# An antibody Fv against a Streptomyces acyl carrier protein

A helical aspartate, flanked by arginines from the starting antibody, marked the site on the target, an acyl carrier protein from Streptomyces. All structures, and all judgments of whether a mutation raised, lowered or preserved binding, were computed rather than measured.

Target: MDARFTALLRPFLKHTGPDDLTLTPDTDLRALGVDSMQAIELLFAVEDTYGITLPDEELNDTTFATAGSLWRVIAAQLPEEAGERTDDGPVPAPGTGADGRATA

Starting Fv: VH: EVQLVESGAEVKKPGSSVKVSCKASGGSFSSHYMSWVRQAPGQGLEWMGRISPLFDVPRYAQKFQGRVTITADESTSTAYMELSSLRSEDTAVYYCARGEERLSGLGFAYWGQGTTVTVSS VL: QSALTQPASVSGSLGQSVTISCTGTSSDVGPGMIVSWYQQHPGKAPNLMIIDTTRASGVSNRFSGSKSGNTASLTISGLQAEDEADYYCSSRANGTETVFGGGTKLTVL

The predicted pose of the binder on its target:
Amino acid sequence: MDARFTALLRPFLKHTGPDDLTLTPDTDLRALGVDSMQAIELLFAVEDTYGITLPDEELNDTTFATAGSLWRVIAAQLPEEAGERTDDGPVPAPGTGADGRATA
Amino acid sequence: EVQLVESGAEVKKPGSSVKVSCKASGGSFSSHYMSWVRQAPGQGLEWMGRISPLFDVPRYAQKFQGRVTITADESTSTAYMELSSLRSEDTAVYYCARGEERLSGLGFAYWGQGTTVTVSS
Amino acid sequence: QSALTQPASVSGSLGQSVTISCTGTSSDVGPGMIVSWYQQHPGKAPNLMIIDTTRASGVSNRFSGSKSGNTASLTISGLQAEDEADYYCSSRANGTETVFGGGTKLTVL
């Protein structure tokens, strides 16, 4: 799991402090507060952040069971040449064209 | 309590640009999408785009692609929407809007007061 | 541009119920699609009423949301004069965009 995914995931977890939690592939998302509504919101955040569309057949309880199961489905949708992952902080989304190349 | 306060009304000439600001208070800024929605006189609501300040990732409605730029400044808790190459049909009230849930585009619980932009031909 | 279709107007008498529909086209509404509803009085910003089937905080239980297939519905029971407003549905389309329906003017007779 790369650092961008763990940063995306932390706001959805109902723990008192996101930094109180070590995220691993086995981290149980439902136990940490990702119910059906939160899973849909997490889906939209994933698709928006990575610029992907998850296949409808992957939108199930198995996919959203753990951090690892969700990451596996996300990774399968990423281009092979997507490049850097782990420990790369705010990576500009390549190939997003005229999508407001903000000077921030 | 979350509050969104927009910049004042503007009168612009065709072909120019406008930049509207939206200052947020009363909650975390970076962990929430900020959307921009406009409404022409007598017309419906039209989503223009949004930004994730946390990842600095904007998304734009296809209709506005190439003319709209949405940015955020975390240090001032302020989002901006800039619309270029203005035409008379861009005359509208421009709203910033935000959901209750973090990184959610599902429902806009909080709205700015609206910024009237008039493009005078 | 609106991928969500609403009737242009609906009307009902005080105390009656009305239903406002919101129908997506074949490419805009899929499994897991969430439709939200907004009320807008003249000169005011929209007010969030419902996300999917859950009422927003402070919203009367006279307002309810439902969905079947590609059609979402807002039902307002016990119509009151203050319910006279414009109503918009919204949803996520094309995986990345948010879209609004064209709006429905509710007249209370």

The prefixes H: and L: mark the binder's heavy and light chains, and unprefixed residues belong to the target. Numbering is sequential along each chain.

The aspartate was D48, salt-bridged to H:R50 and H:R59. Elsewhere, H:F55 lay against R4, A7, L8 and T49, while CDR-H3 reached P11, F12, E41 and F44. Each step was compared with the parent sequence, meaning the best design up to that point.

## The heavy-chain loops, D48 and F44

In step 1, H:D56Y/H:P58A/H:R102E, swapped into the parent sequence, left predicted binding about unchanged. H:D56 and H:P58 had no lasting contacts, whereas H:R102 had rested on P11 and hydrogen-bonded to its backbone. The variant could not be placed reliably, but the tie suggested that this arginine was dispensable. The parent sequence was kept.

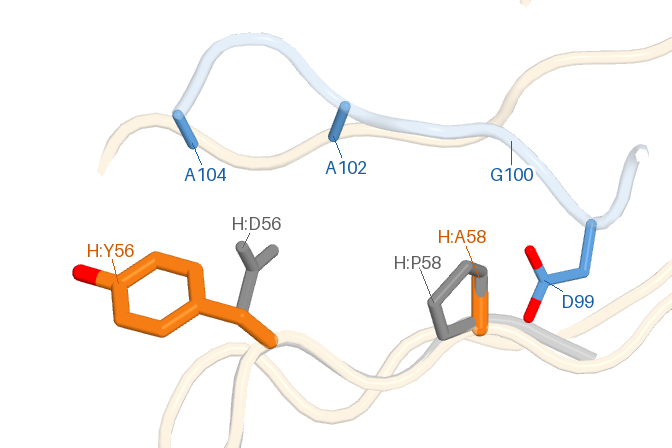
H:D56Y/H:P58A overlaid on the parent pose near D99, G100, A102 and A104, with old side chains gray, new ones orange and target residues blue. Dashes in these pictures mark polar contacts in a single prediction; a bond that most other predictions lack is treated as absent in the text.

In step 2, the modelled grip of the H:L103K/H:L106S/L:R92W variant loosened. H:L103 had covered F12, H:L106 had met E41 and F44, and L:R92 had leaned on F44. The new geometry was uncertain, but polar replacements for the leucines plausibly suited these aromatic rings poorly.

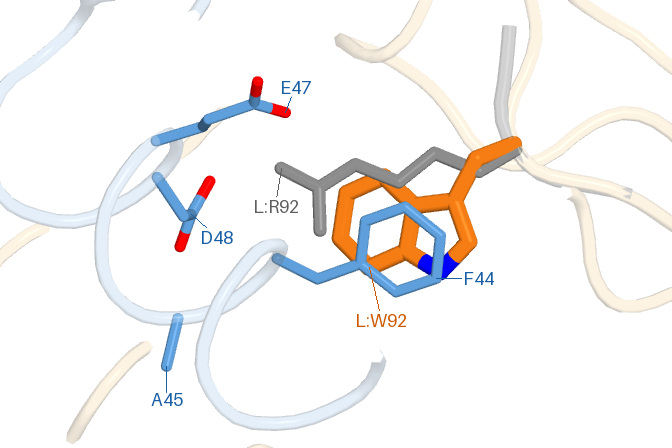
L:R92W overlaid on the parent pose beside F44, A45, E47 and D48.

Step 3's variant, H:R50L/H:R59F/L:R92K, was expected to bind more weakly than the parent sequence. No dependable pose emerged, but neither leucine nor phenylalanine can pair with the D48 carboxylate as the arginines had. Lysine may also have fitted F44 less well than L:R92.

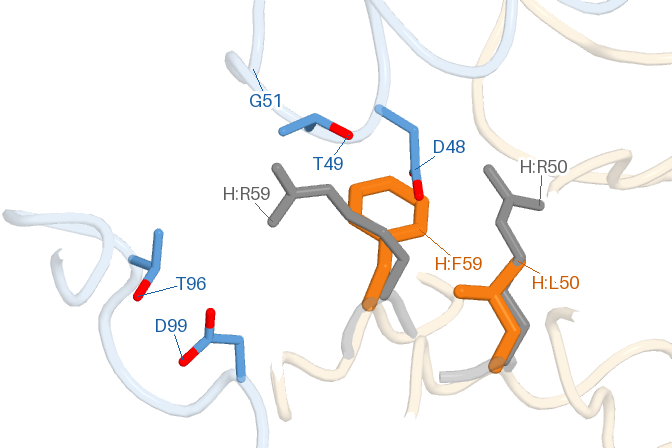
H:R50L/H:R59F overlaid on the parent pose near D48, T49 and G51.

## The light-chain loops

With L:P31R/L:G32Y/L:G95P in step 4, computed binding came out stronger than for the parent sequence. The old residues had at most grazed the target. Now L:R31 formed a salt bridge with D56, L:Y32 lay against L43 and L59, and L:P95 met E47 and D48. Matching charge and added nonpolar contact probably helped, though no mutation was tested alone.

The pose shifted, breaking hydrogen bonds from H:Y33 to D48 and from H:R59 to the D48 backbone, and drawing H:F55 off T49. This variant became the parent sequence.

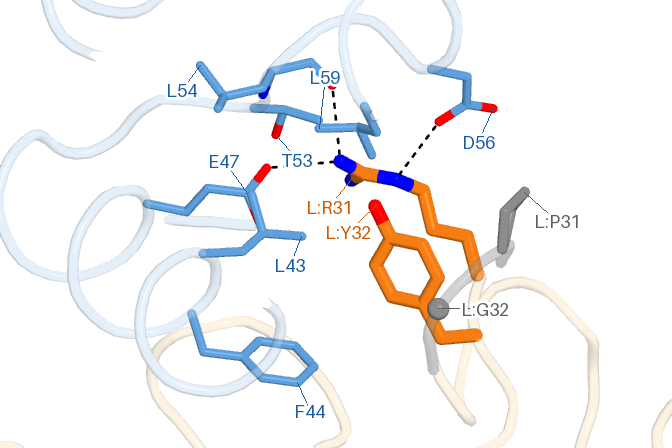
L:P31R/L:G32Y among L43, F44, E47, D56 and L59.

## Along the helical face

Introduced in step 5, H:P58M/H:R59H/H:L106R impaired predicted binding. H:P58 had been idle and H:L106 had only brushed M37 and E41, but H:R59 had paired with D48. With no trustworthy pose, replacing that arginine with a shorter, mostly neutral histidine was only a suspected cause.

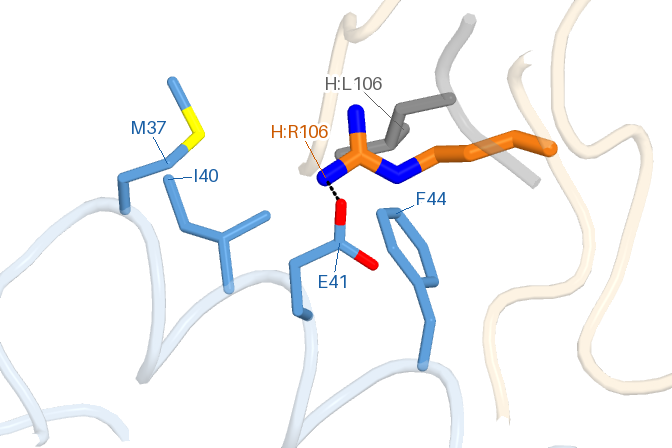
H:L106R beside M37, I40, E41 and F44.

In step 6, the computed grip of H:F55I/H:D56Y/H:R102I neither tightened nor loosened appreciably. H:I55 touched T49 in place of A7 and L8, H:Y56 stayed unengaged, and H:I102 kept P11 without the backbone hydrogen bond. In the shifted pose, H:Y33 and H:R59 regained their hydrogen bonds and H:L103 reached L8, while L:P95 and L:T96 released D48. Gains and losses apparently cancelled, and the mutations were not kept.

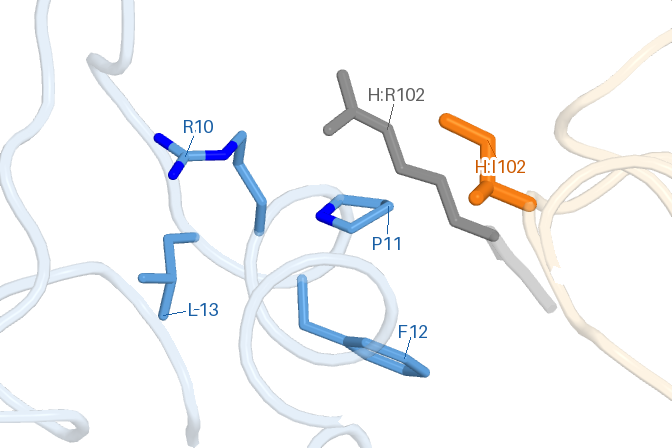
H:R102I beside R10, P11, F12 and L13.

Step 7's H:Y33F/H:E101D/L:R31S variant was expected to bind far more weakly than the parent sequence. H:Y33 and H:E101 had merely skimmed A45 and Q38, respectively, whereas L:R31 had paired with D56. Serine lacks both the charge and the reach for that bridge, a likely explanation, although the variant's placement was unresolved.

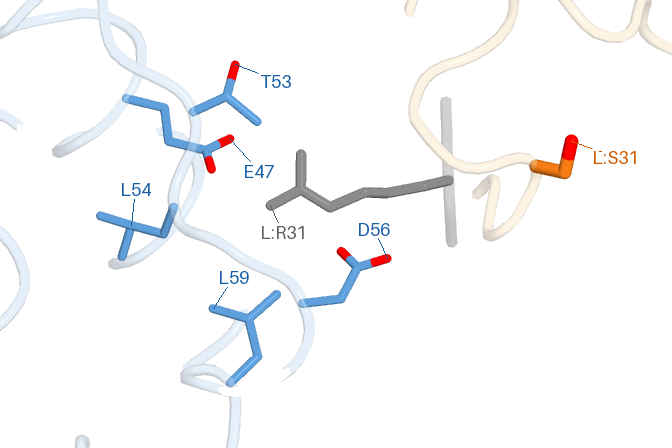
L:R31S overlaid on the parent pose near E47, L54, D56 and L59.

With H:E101H/H:L106Y/L:T96N in step 8, modelled binding came out weaker. L:T96 had hydrogen-bonded to D48, and the heavy-chain residues had made only glancing contact. Tyrosine may have been too bulky near M37 and E41, but without a credible pose the cause stayed open.

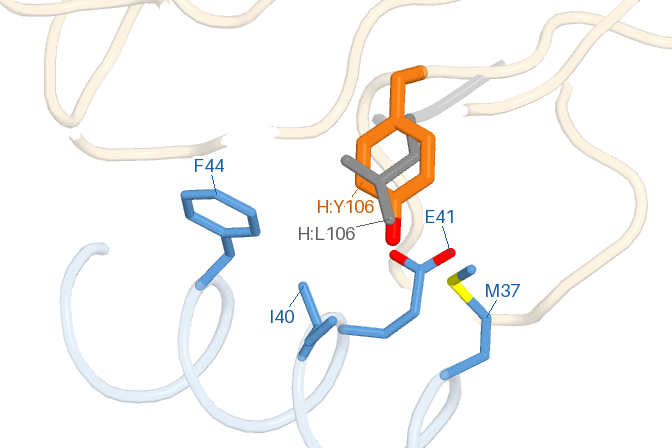
H:L106Y overlaid on the parent pose beside M37, I40, E41 and F44.

Placed in the parent sequence in step 9, H:R50G/H:D56N/H:R59H severely impaired predicted binding. H:D56 had held nothing, but both arginines had been paired with D48. The new contacts could not be assigned, yet the result echoed step 3 and suggested that D48 needed positive partners.

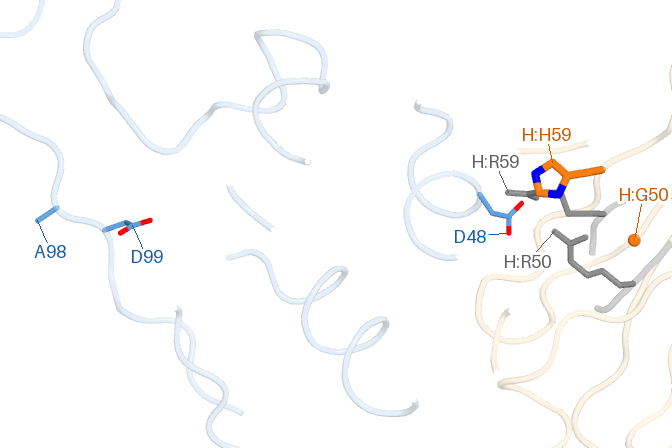
H:R50G/H:R59H with D48, A98 and D99.

## The L8, P11 and F12 patch

In step 10, the predicted grip of H:F55L/H:P58I/H:R102P tightened greatly. H:L55 kept A7 and L8 and added T49, H:I58 stayed out of contact, and H:P102 sat on P11 without arginine's hydrogen bond. As the pose moved, H:V57 met T49, H:L103 reached L8 and H:R59 recovered the D48 backbone, while L:P95 and L:T96 lost their hold on D48.

Proline may have stiffened CDR-H3 usefully, and leucine may have fitted the patch better. However, step 6 had produced similar rearrangements without a gain, so the contacts did not fully explain this one. All three mutations were carried forward.

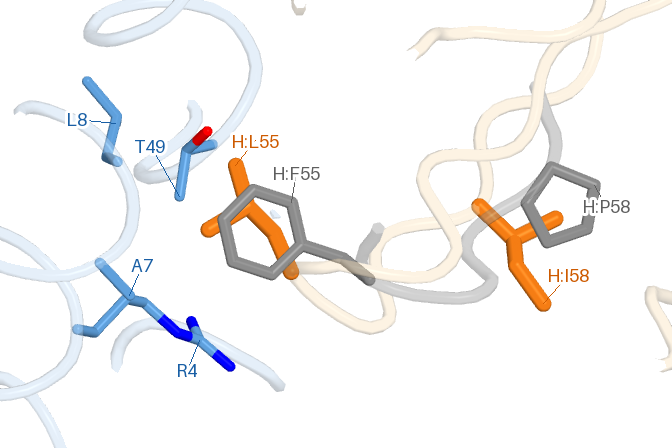
H:F55L/H:P58I with R4, A7, L8 and T49.

Step 11's H:L103F/L:I51Y/L:T96I variant was expected to bind much more weakly than the new parent sequence. H:F103 added P11 and A45 to leucine's contacts with L8 and F12. Framework residue L:Y51 newly reached M37 and hydrogen-bonded to E41, while L:I96 remained marginal. The pose shifted, separating H:L106 from E41 and L:P95 from I52, although L:Y32 gained a hydrogen bond to E47. The larger rings may have made their contacts at the expense of the overall fit.

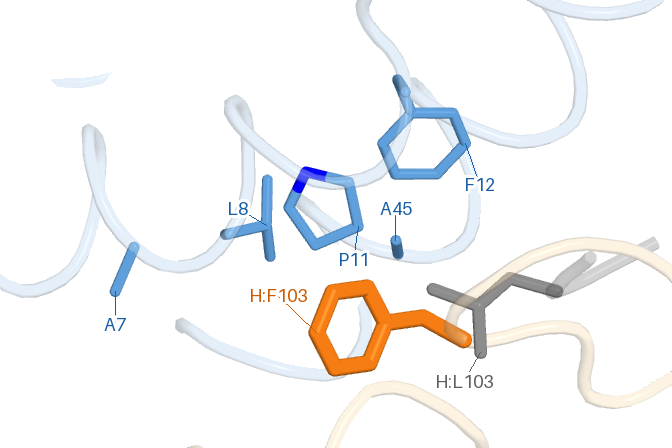
H:L103F among A7, L8, P11, F12 and A45.

With H:L55Y/H:P102L/H:L106H in step 12, computed binding came out far weaker. H:Y55 retained only L8, H:L102 spread onto F12, and H:H106 added a hydrogen bond to E41. Meanwhile, H:L103 left L8 and F12 for E41. Moving that leucine from a hydrophobic patch to a charged neighbour plausibly outweighed the additions.

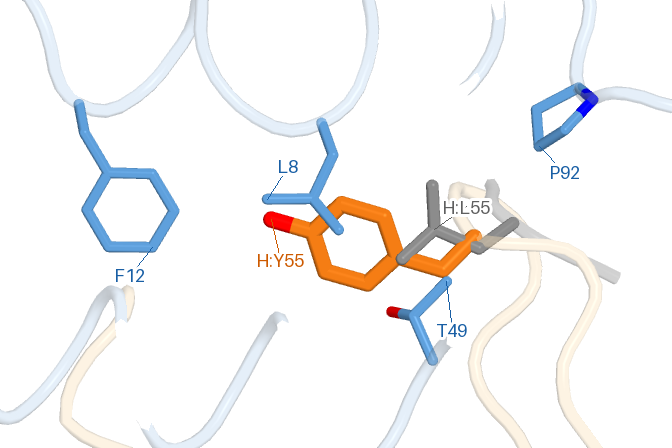
H:L55Y near L8, F12, T49 and P92, with the parent overlaid on the new pose.

## Around F44, E47 and D48

Swapped into the parent sequence in step 13, H:S31D/H:S52L/H:G105L boosted predicted binding. Neither H:31 nor H:52 engaged the target steadily, before or after. H:L105 traded glycine's backbone hydrogen bond to E41 for packing against F44 and D48, probably filling spare room beside the aromatic ring. L:Y32 also gained I40 and L:R92 formed a salt bridge with E47, while H:L55 lost A7 and T49. The mutations were kept together, their separate contributions unknown.

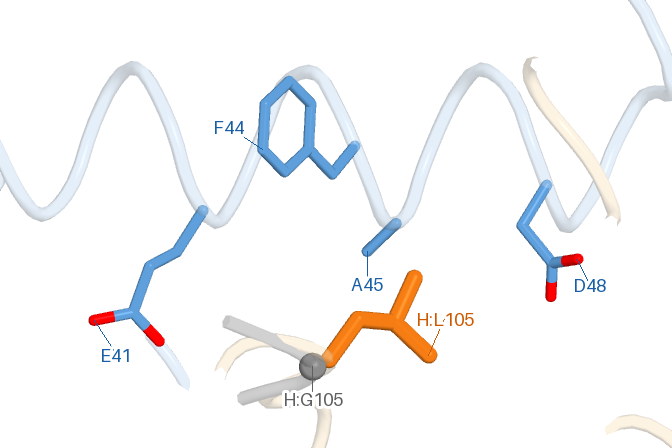
H:G105L beside E41, F44, A45 and D48.

In step 14, the modelled grip of H:D56E/H:V57S/L:R92M loosened sharply. H:E56 only grazed the target's G95, and H:S57 exchanged valine's T49 contact for a hydrogen bond to D48. L:M92 kept F44 but could not pair with E47. The shifted pose brought H:Y33 onto D48 and took L:P95 off E47 and I52. The new hydrogen bonds apparently did not repay the lost charge pairing and packing.

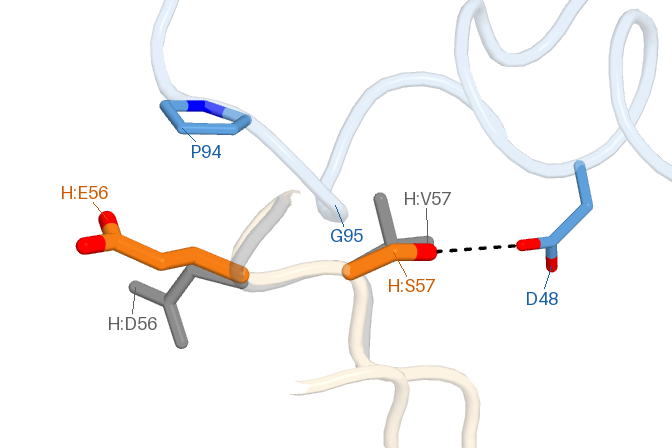
H:D56E/H:V57S near D48, P94 and G95, with the parent overlaid on the new pose.

Step 15's H:V57H/H:R59Q/L:R31W variant was expected to bind more weakly than the parent sequence. H:H57 kept T49 and hydrogen-bonded to D48, but H:Q59 scarcely reached that aspartate. L:W31 lay on D56 and L59, giving up arginine's salt bridges to E47 and D56 and its hydrogen bond to the L54 backbone. L:Y32 also slipped off I40. Neutral contacts again seemed poor substitutes for charged ones.

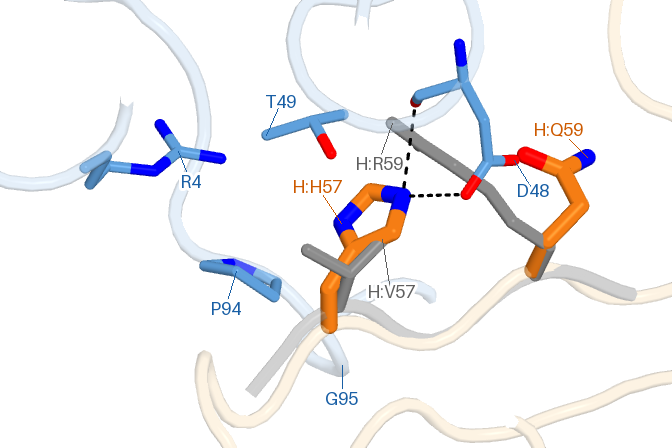
H:V57H/H:R59Q near R4, D48 and T49, with the parent overlaid on the new pose.

## The whole interface

The best design came from step 13 and also carried the mutations of steps 4 and 10. It was predicted to bind far better than the start, with a confidently modelled interface.

Final Fv: VH: EVQLVESGAEVKKPGSSVKVSCKASGGSFSDHYMSWVRQAPGQGLEWMGRILPLLDVIRYAQKFQGRVTITADESTSTAYMELSSLRSEDTAVYYCARGEEPLSLLGFAYWGQGTTVTVSS VL: QSALTQPASVSGSLGQSVTISCTGTSSDVGRYMIVSWYQQHPGKAPNLMIIDTTRASGVSNRFSGSKSGNTASLTISGLQAEDEADYYCSSRANPTETVFGGGTKLTVL

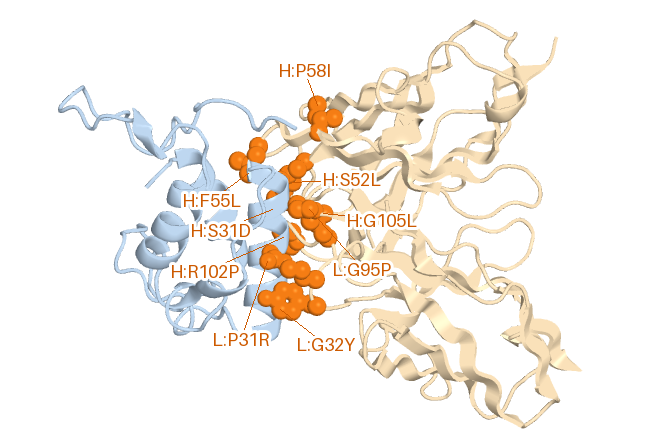
The final complex, with the target pale blue, the binder pale orange and side chains that differ from the start as orange spheres.

Because mutations came in groups, the preferences at single positions remained inferences. The predictions favored arginines facing the target's acids: H:R50 and H:R59 at D48, L:R31 at E47 and D56, and L:R92 at E47. They favored leucines on the nonpolar surfaces, with H:L55 at L8, H:L103 across L8, P11 and F12, and H:L105 and H:L106 at F44. An aromatic L:Y32 over I40, L43, F44 and L59, a compact H:V57 at T49, and prolines at H:102 and L:95 completed the preferred set.

The predictions disfavored combinations that removed those arginines, put polar residues at H:103 or H:106, or replaced interface leucines with aromatic rings, even when new contacts appeared.